# A nanobody at the helix and strand of a UPF0102 protein

The target is UPF0102 protein A2382_02070, from the Microgenomates group: MKKKNLTTGKLGEEIAEKFLKSKNYQIIDKNWGNKFGEIDLICRKNNIYVFVEVKTKVGDYFGTPENMFDQRKLFKVKKMANAYLTKHGLINTQSRIDVVAITLDRNRNTQNINHYEAVY

The starting nanobody is: QVQLVESGGGLVQTGGSLRLSCAASGRLSSDYLVGWFRQAPGKEREFVSSIIWEADIKFYANSVKGRFTISRDNAKNTVYLQMNSLKAEDTAVYYCAAGRIGSNGRLPEKLVKYWGQGTQVTVSS

This is the structural model for those sequences.
Amino acid sequence: MKKKNLTTGKLGEEIAEKFLKSKNYQIIDKNWGNKFGEIDLICRKNNIYVFVEVKTKVGDYFGTPENMFDQRKLFKVKKMANAYLTKHGLINTQSRIDVVAITLDRNRNTQNINHYEAVY
Amino acid sequence: QVQLVESGGGLVQTGGSLRLSCAASGRLSSDYLVGWFRQAPGKEREFVSSIIWEADIKFYANSVKGRFTISRDNAKNTVYLQMNSLKAEDTAVYYCAAGRIGSNGRLPEKLVKYWGQGTQVTVSS
Repeated sequence: MKKKNLTTGKLGEEIAEKFLKSKNYQIIDKNWGNKFGEIDLICRKNNIYVFVEVKTKVGDYFGTPENMFDQRKLFKVKKMANAYLTKHGLINTQSRIDVVAITLDRNRNTQNINHYEAVY
Repeated sequence: QVQLVESGGGLVQTGGSLRLSCAASGRLSSDYLVGWFRQAPGKEREFVSSIIWEADIKFYANSVKGRFTISRDNAKNTVYLQMNSLKAEDTAVYYCAAGRIGSNGRLPEKLVKYWGQGTQVTVSS
């Protein structure tokens, strides 16, 4: 097993998945998408579908929370989330978009995790 | 009811090591994490380290990173804090704490539900 073979982004998604599972989120799907985009994680908690954008950086900090929320990216995630809900017959189901921001140290160990709920 | 019991504190010279233990006497749910806080005389209690039990994901305050290591033993329902390269500023009462996972994956003091009684660590030159 070679964690060093994962890209920084894939390692971050793996960590985010484990983190959300420990917060009792049910993981429904990963890397769901089409030629127009991709959703990193699709989860369910308390009958709410949660679509998760995972952001990963090597270093000490992502900056302020405002810097985590690129509106163009979040709009694309929202469009993909609506596509998922439509495809699965879940149009009237409650949903939200979350961001999980992960900072790795230079040895690729988890340095920080921040979970921002309902960012869009 | 959950009780947290710390052990392993004591007097140690600068540069030395100690290992603290925190044994839980009840069952914690899977969405709990266990951690350590410390309070020096006249100071506010501060976060030291925590571990997300199920994911084995660990967090450290910047002041202890690289010197302290948190770990767990599932069979003994126990969390350890290995403290190496101790400095005078590490002198404090160390509290084991348990609570629900917060938004940042660390154990915010406001989310702590169970506190231990504390164990004194004294680092002398």

The site combines a target helix carrying Lys18, Phe19, Ser22 and Lys23 with a strand running through Gln111, Asn112, Ile113, Asn114 and His115. Asn24 and Thr110 lie in adjoining loops. The nanobody's CDR1 meets Asn24, while CDR2 and CDR3 each reach both helix and strand. Numbering is sequential along each chain, with no antibody scheme applied.

Every structure and outcome here comes from a prediction model, and real binding may differ. Each step mutates the incumbent, the best nanobody so far, and is compared with it.

## The hydrophobic contacts of CDR2 and CDR3

The first step is I52L, in CDR2, where Ile52 rests against the target's Phe19. The model expects binding to fall, and it cannot place the variant reliably. Leucine is just as hydrophobic, so the position of the branch probably matters.

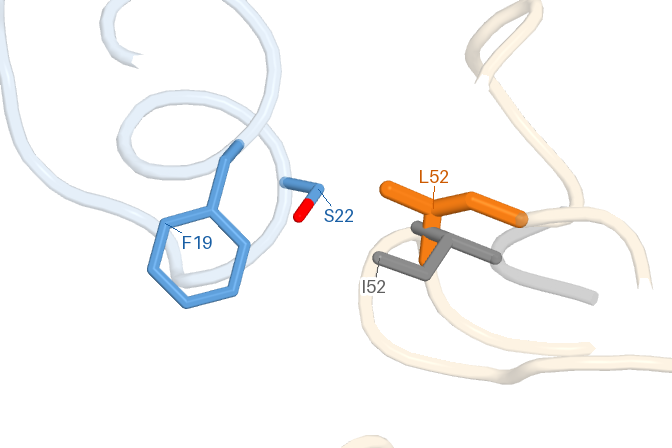
I52L beside target Phe19 and Ser22, with the old side chain gray, the new one orange and target residues blue. Throughout, dashed lines are the polar contacts of just the one model drawn; some don't hold up in repeat predictions, and the text doesn't count them.

F59Y changes the CDR2 ring that lies on the target's Asn112 and Ile113. The result is a predicted loss in affinity, with no dependable pose. The added hydroxyl may be hard to accommodate against the strand.

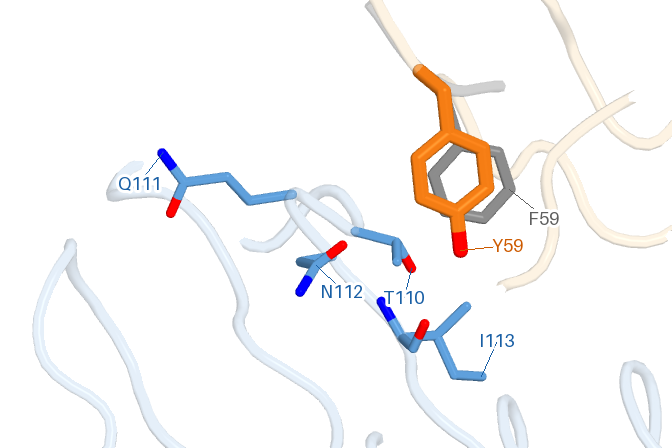
F59Y with target Thr110, Gln111, Asn112 and Ile113.

I101Y+R106E alters CDR3, where Ile101 sits on the target's Phe19, Ser22 and Lys23, and Arg106 grazes Gln111 and Asn112. The pair is predicted to reduce binding sharply, and the pose becomes uncertain. The bulky ring, the reversed charge or both could be responsible.

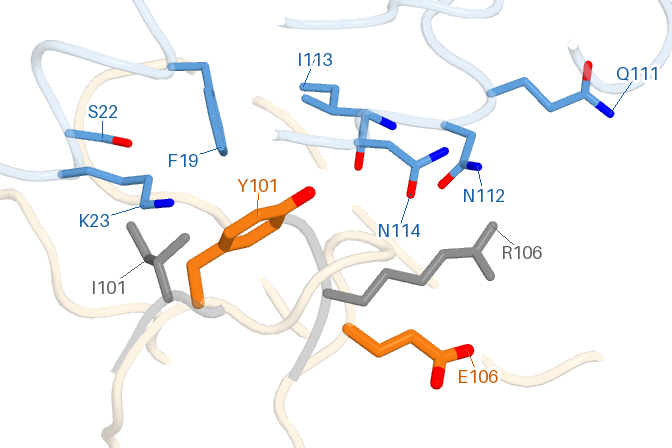
I101Y+R106E with target Phe19, Ser22, Lys23 and Gln111 through Asn114.

F59L+I101V shrinks Phe59 on the target strand and Ile101 on the helix. The model expects binding to hold, and the incumbent stays. Leu59 now touches Thr110, while Val101 keeps Phe19 and Lys23. Binder Asp31 gains contact with Asn24 as Ile52 leaves Phe19. Staying hydrophobic may be what makes this pair tolerable.

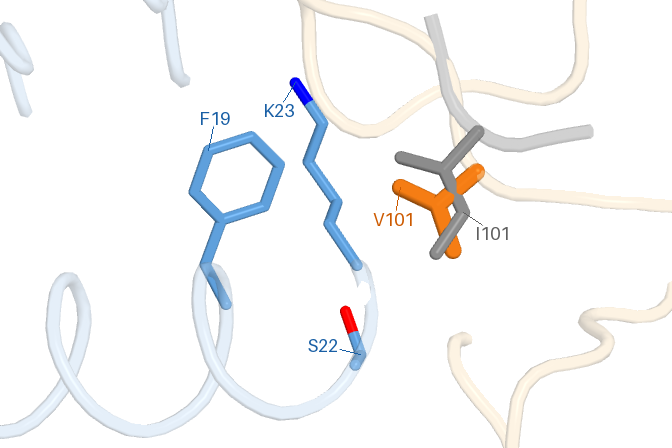
I101V with target Phe19, Ser22 and Lys23.

A55L+R106S enlarges CDR2's Ala55, which touches the target's Lys18, and shortens Arg106 at the strand's margin. Predicted affinity drops steeply, and no reliable pose emerges. Leucine may crowd the helix, though the missing arginine could matter as much.

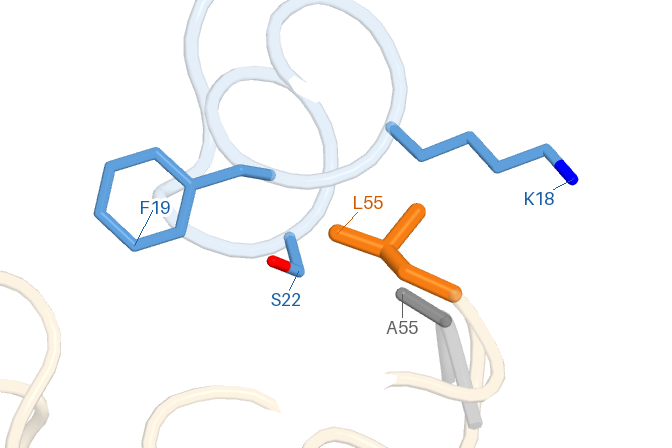
A55L, laid onto the earlier design's pose, with target Lys18, Phe19 and Ser22.

F59S replaces the ring on the target's Asn112 and Ile113 with a small polar group. This is predicted to weaken binding greatly, leaving the placement unresolved. Together with the tyrosine and leucine variants, it suggests that position 59 needs substantial, fully nonpolar bulk.

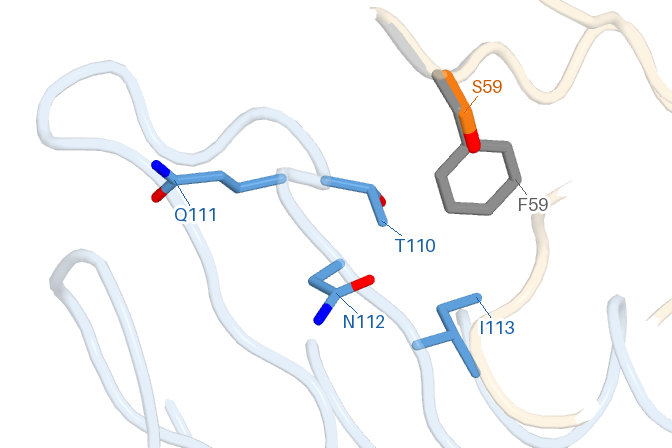
F59S, laid onto the earlier design's pose, with target Thr110 through Ile113.

## The CDR2 turn near Ser22

E54G removes a CDR2 glutamate that has no steady contact with the target. The model expects binding to rise, making this the new incumbent. Gly54 only brushes the target's Ser22, but binder Ser30 gains a hydrogen bond to that residue's backbone, while Ile101 loses touch with it. Glycine may let the loops settle differently against the helix.

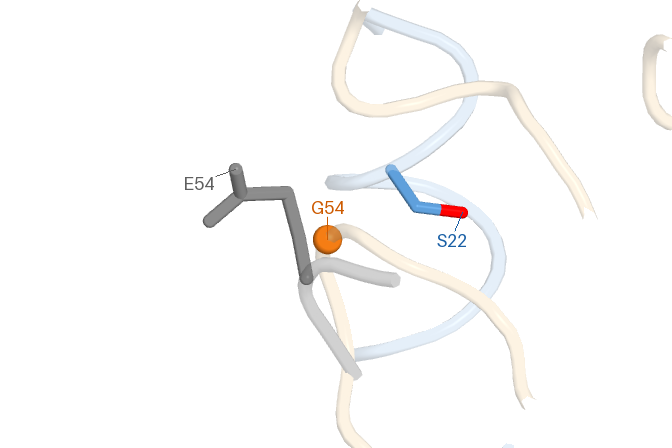
E54G near target Ser22.

G54R+F59L changes that glycine beside the target's Ser22, along with Phe59, which now spans Thr110 through Ile113. The variant shows a large predicted loss in affinity and cannot be placed with confidence. Leu59 is tolerated in its earlier pairing, so suspicion falls on the long, charged Arg54, although the background differs.

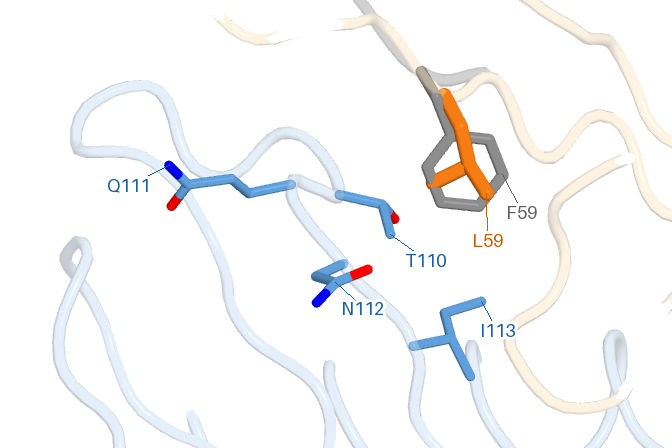
F59L with target Thr110, Gln111, Asn112 and Ile113.

## CDR3 along the strand

R106L swaps the arginine that skims the target's Gln111 and Asn112. It is predicted to reduce binding, even though Leu106 settles against Asn112. The contacts do not explain this; perhaps arginine helps shape CDR3.

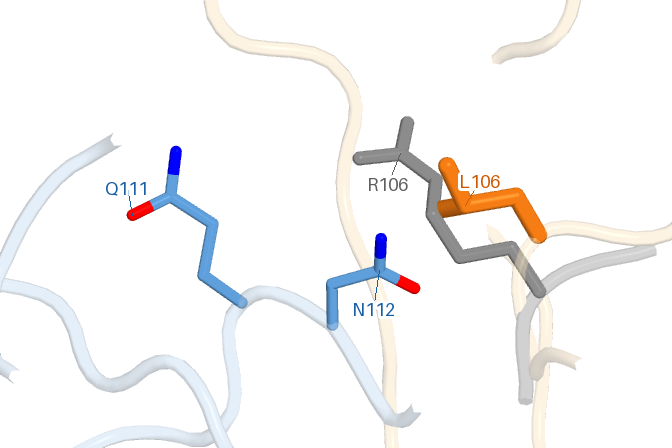
R106L near target Gln111 and Asn112.

S103N+G105A changes CDR3 residues whose backbones hydrogen-bond to the target strand, Ser103 to His115 and Gly105 to Ile113. The model expects binding to rise, and both mutations join the incumbent.

The backbone bonds survive. Asn103 adds a hydrogen bond to Lys23 and leans on His115, while Ala105 nestles against Phe19 and Ile113. Binder Asn104 gains a hydrogen bond to Asn114, though Ile52 leaves Phe19. The new side chains seem to fill space between helix and strand, but neither can take sole credit.

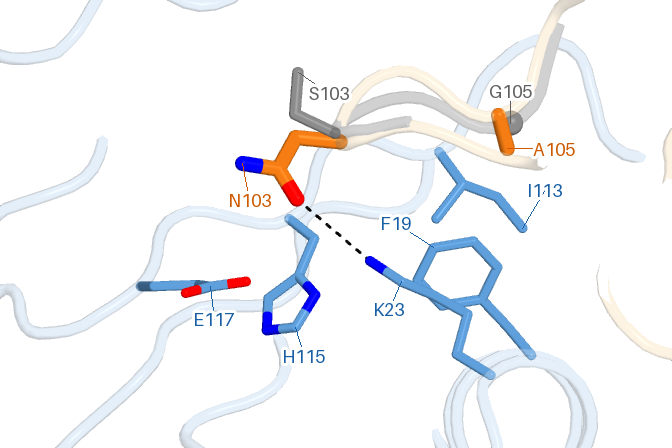
S103N+G105A with target Phe19, Lys23, Ile113, His115 and Glu117.

## The end of the helix and the flank of CDR2

S30T+G102L involves CDR1's Ser30, bonded to the backbone of target Ser22, and CDR3's Gly102, lightly touching Phe19 and Lys23. Predicted affinity falls. Yet Thr30 keeps its bond, presses against Ser22 and hydrogen-bonds to Asn24, while the Leu102 backbone bonds to Lys23. These contacts do not account for the loss, which might reflect strain from replacing glycine.

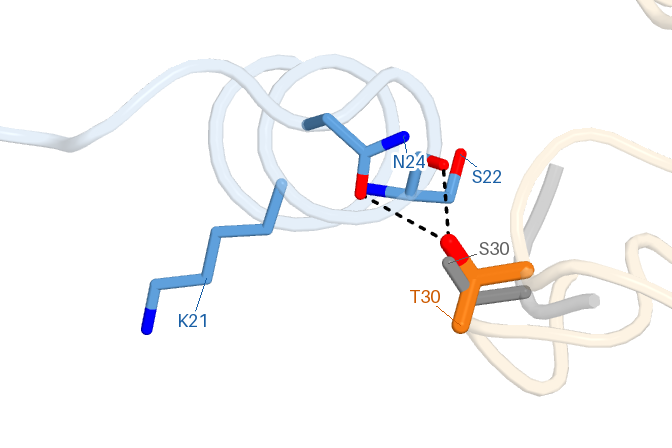
S30T with target Lys21, Ser22 and Asn24.

S30D+I57V changes the same serine and trims CDR2's Ile57, which reaches the target's Lys18, Phe19, Thr110 and Ile113. The pair is predicted to reduce binding. Asp30 loses the bond to Ser22, and Val57 retains only Lys18. Either loss could outweigh a new hydrogen bond from binder Lys65 to target Gln111.

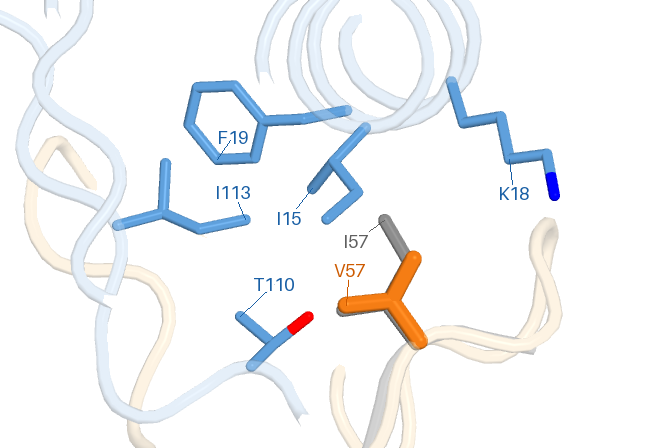
I57V with target Ile15, Lys18, Phe19, Thr110 and Ile113.

K58T alters a CDR2 lysine that scarcely reaches the target's Thr110. The model expects binding to hold, and the mutation is not kept. Threonine is equally peripheral, suggesting that this side chain contributes little.

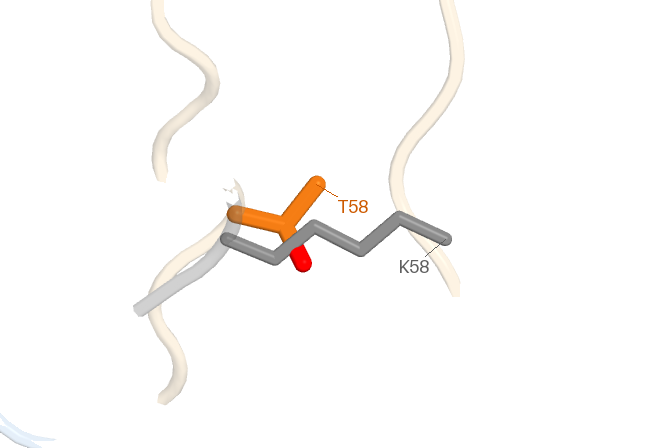
K58T, with no target residue close enough to be drawn.

I57L+I101Q changes Ile57, bridging the target's helix and strand, and Ile101, now on Phe19 and Lys23. The predicted loss in affinity is large. Leu57 keeps Lys18 and Phe19 but gives up Thr110 and Ile113, while Gln101 trades its packing for a hydrogen bond to Ser22. That bond is probably poor compensation for the lost hydrophobic cover.

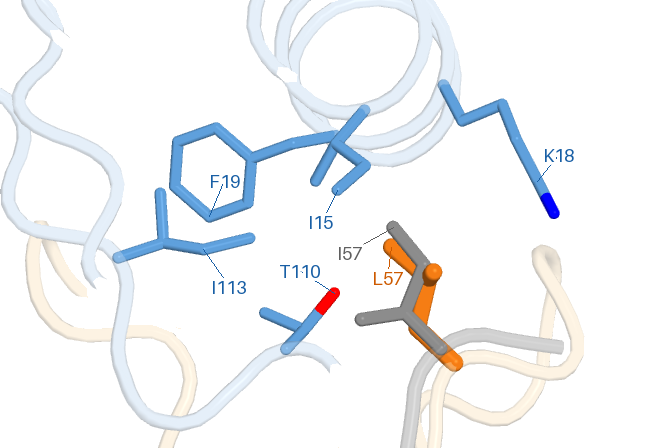
I57L with target Ile15, Lys18, Phe19, Thr110 and Ile113.

## CDR3 from tip to base, and CDR1

I101A+N104Y cuts back Ile101 on the target's Phe19 and Lys23 and replaces Asn104, which hydrogen-bonds to Asn114. Binding is predicted to weaken severely, with no trustworthy pose. Alanine may leave a gap over Phe19, or tyrosine may crowd the strand.

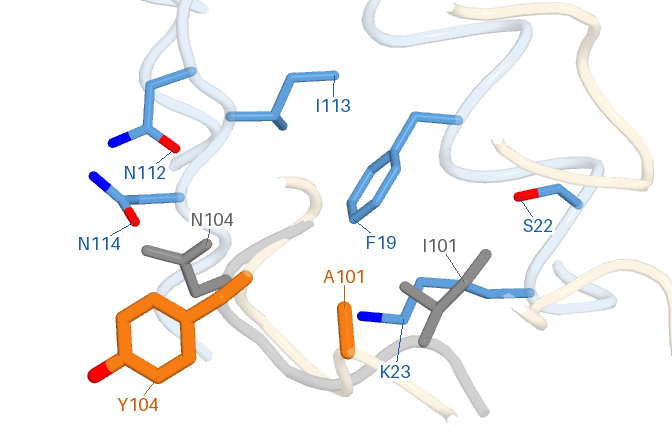
I101A+N104Y with target Phe19, Ser22, Lys23, Asn112, Ile113 and Asn114.

N103M replaces the asparagine that bonds to the target's Lys23 and lies along His115. The model expects binding to hold, so Asn103 stays. Methionine loses Lys23 but keeps the backbone bond to His115 and reaches Tyr116. Binder Ile52 returns to Phe19, and Asn104 bonds to Asn112. The Lys23 bond appears replaceable.

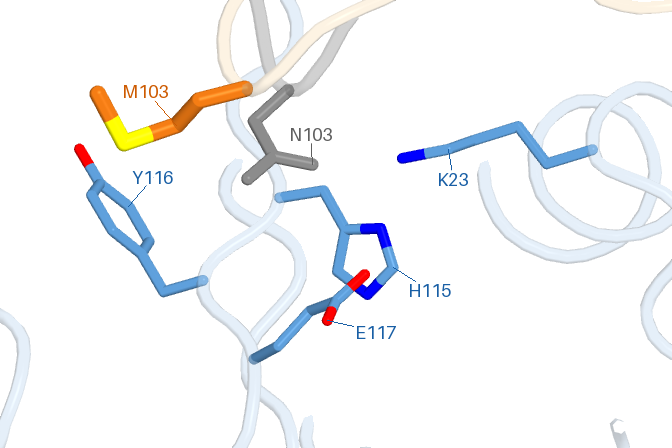
N103M with target Lys23, His115, Tyr116 and Glu117.

G99R changes a glycine at the base of CDR3 with no lasting target contact. The variant gives a predicted gain in affinity and becomes the incumbent. Arg99 makes no steady contact either. Binder Ile52 regains Phe19, while Phe59 loses Asn112, Asn104 loses its bond to Asn114, and Ala105 leaves Phe19. These shifts offer no clear explanation; arginine may steady the loop from within.

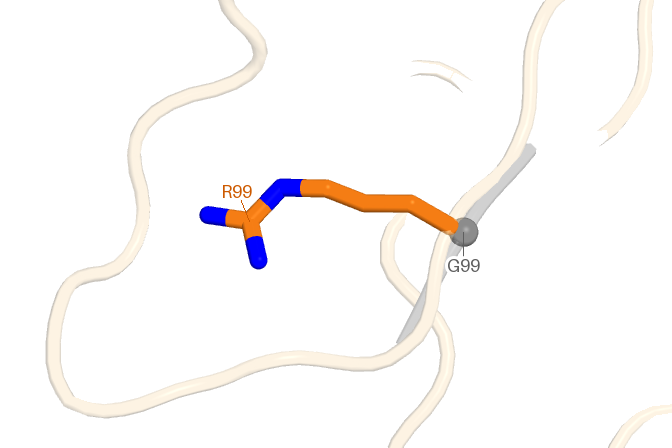
G99R, with no target residue close enough to be drawn.

S30K+N103R puts positive charges in place of Ser30, on the target's Ser22, and Asn103, on Lys23 and His115. It is predicted to reduce binding drastically, and the pose is no longer dependable. Lysine may not fit the serine's place, or Arg103 may be repelled by Lys23.

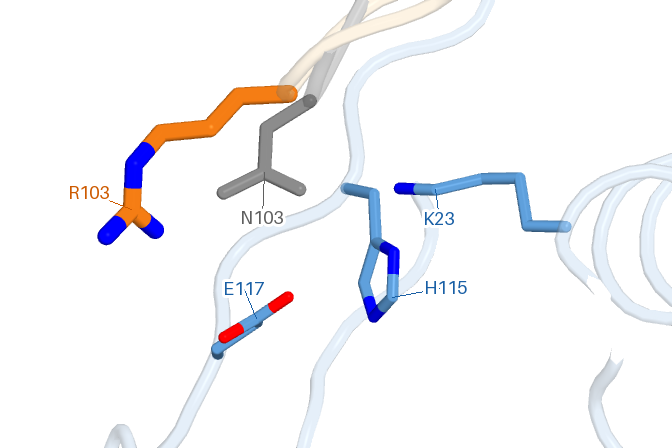
N103R with target Lys23, His115 and Glu117.

## The whole interface

The best design carries E54G+G99R+S103N+G105A: QVQLVESGGGLVQTGGSLRLSCAASGRLSSDYLVGWFRQAPGKEREFVSSIIWGADIKFYANSVKGRFTISRDNAKNTVYLQMNSLKAEDTAVYYCAARRIGNNARLPEKLVKYWGQGTQVTVSS

Its predicted binding is far better than the starting nanobody's, and the modelled interface is moderately confident.

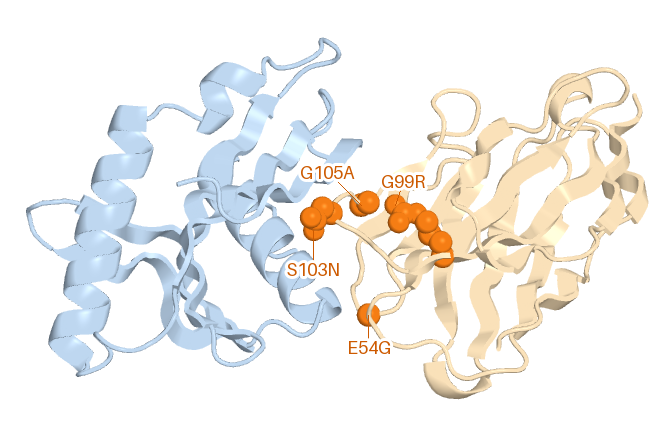
The final complex, with the target pale blue, the binder pale orange and side chains that differ from the start as orange spheres.

The predictions favor a closely fitted hydrophobic surface over the target's Phe19 and Ile113. That means isoleucine at binder positions 52 and 57, a branched aliphatic residue at 101 and a large nonpolar one, preferably phenylalanine, at 59.

Along the target strand, they favor CDR3 backbone bonds from position 103 to His115 and from 105 to Ile113, with asparagine or methionine at 103 and alanine at 105. Small residues seem to suit the helix: Ser30 and Gly54 by Ser22, Ala55 on Lys18 and Gly102 by Lys23, though only Gly54 is supported by a single mutation. At the edge, binder Lys65 forms a salt bridge with target Asp105, and Arg99 and Arg106 are favored despite little direct contact.

The predictions argue against hydroxyls at 59, reshaping Ile52 and replacing Arg106. Less certainly, since the evidence comes from paired mutations, they disfavor polar, aromatic or very small residues at 101 and long positive side chains near the target's Ser22 and Lys23.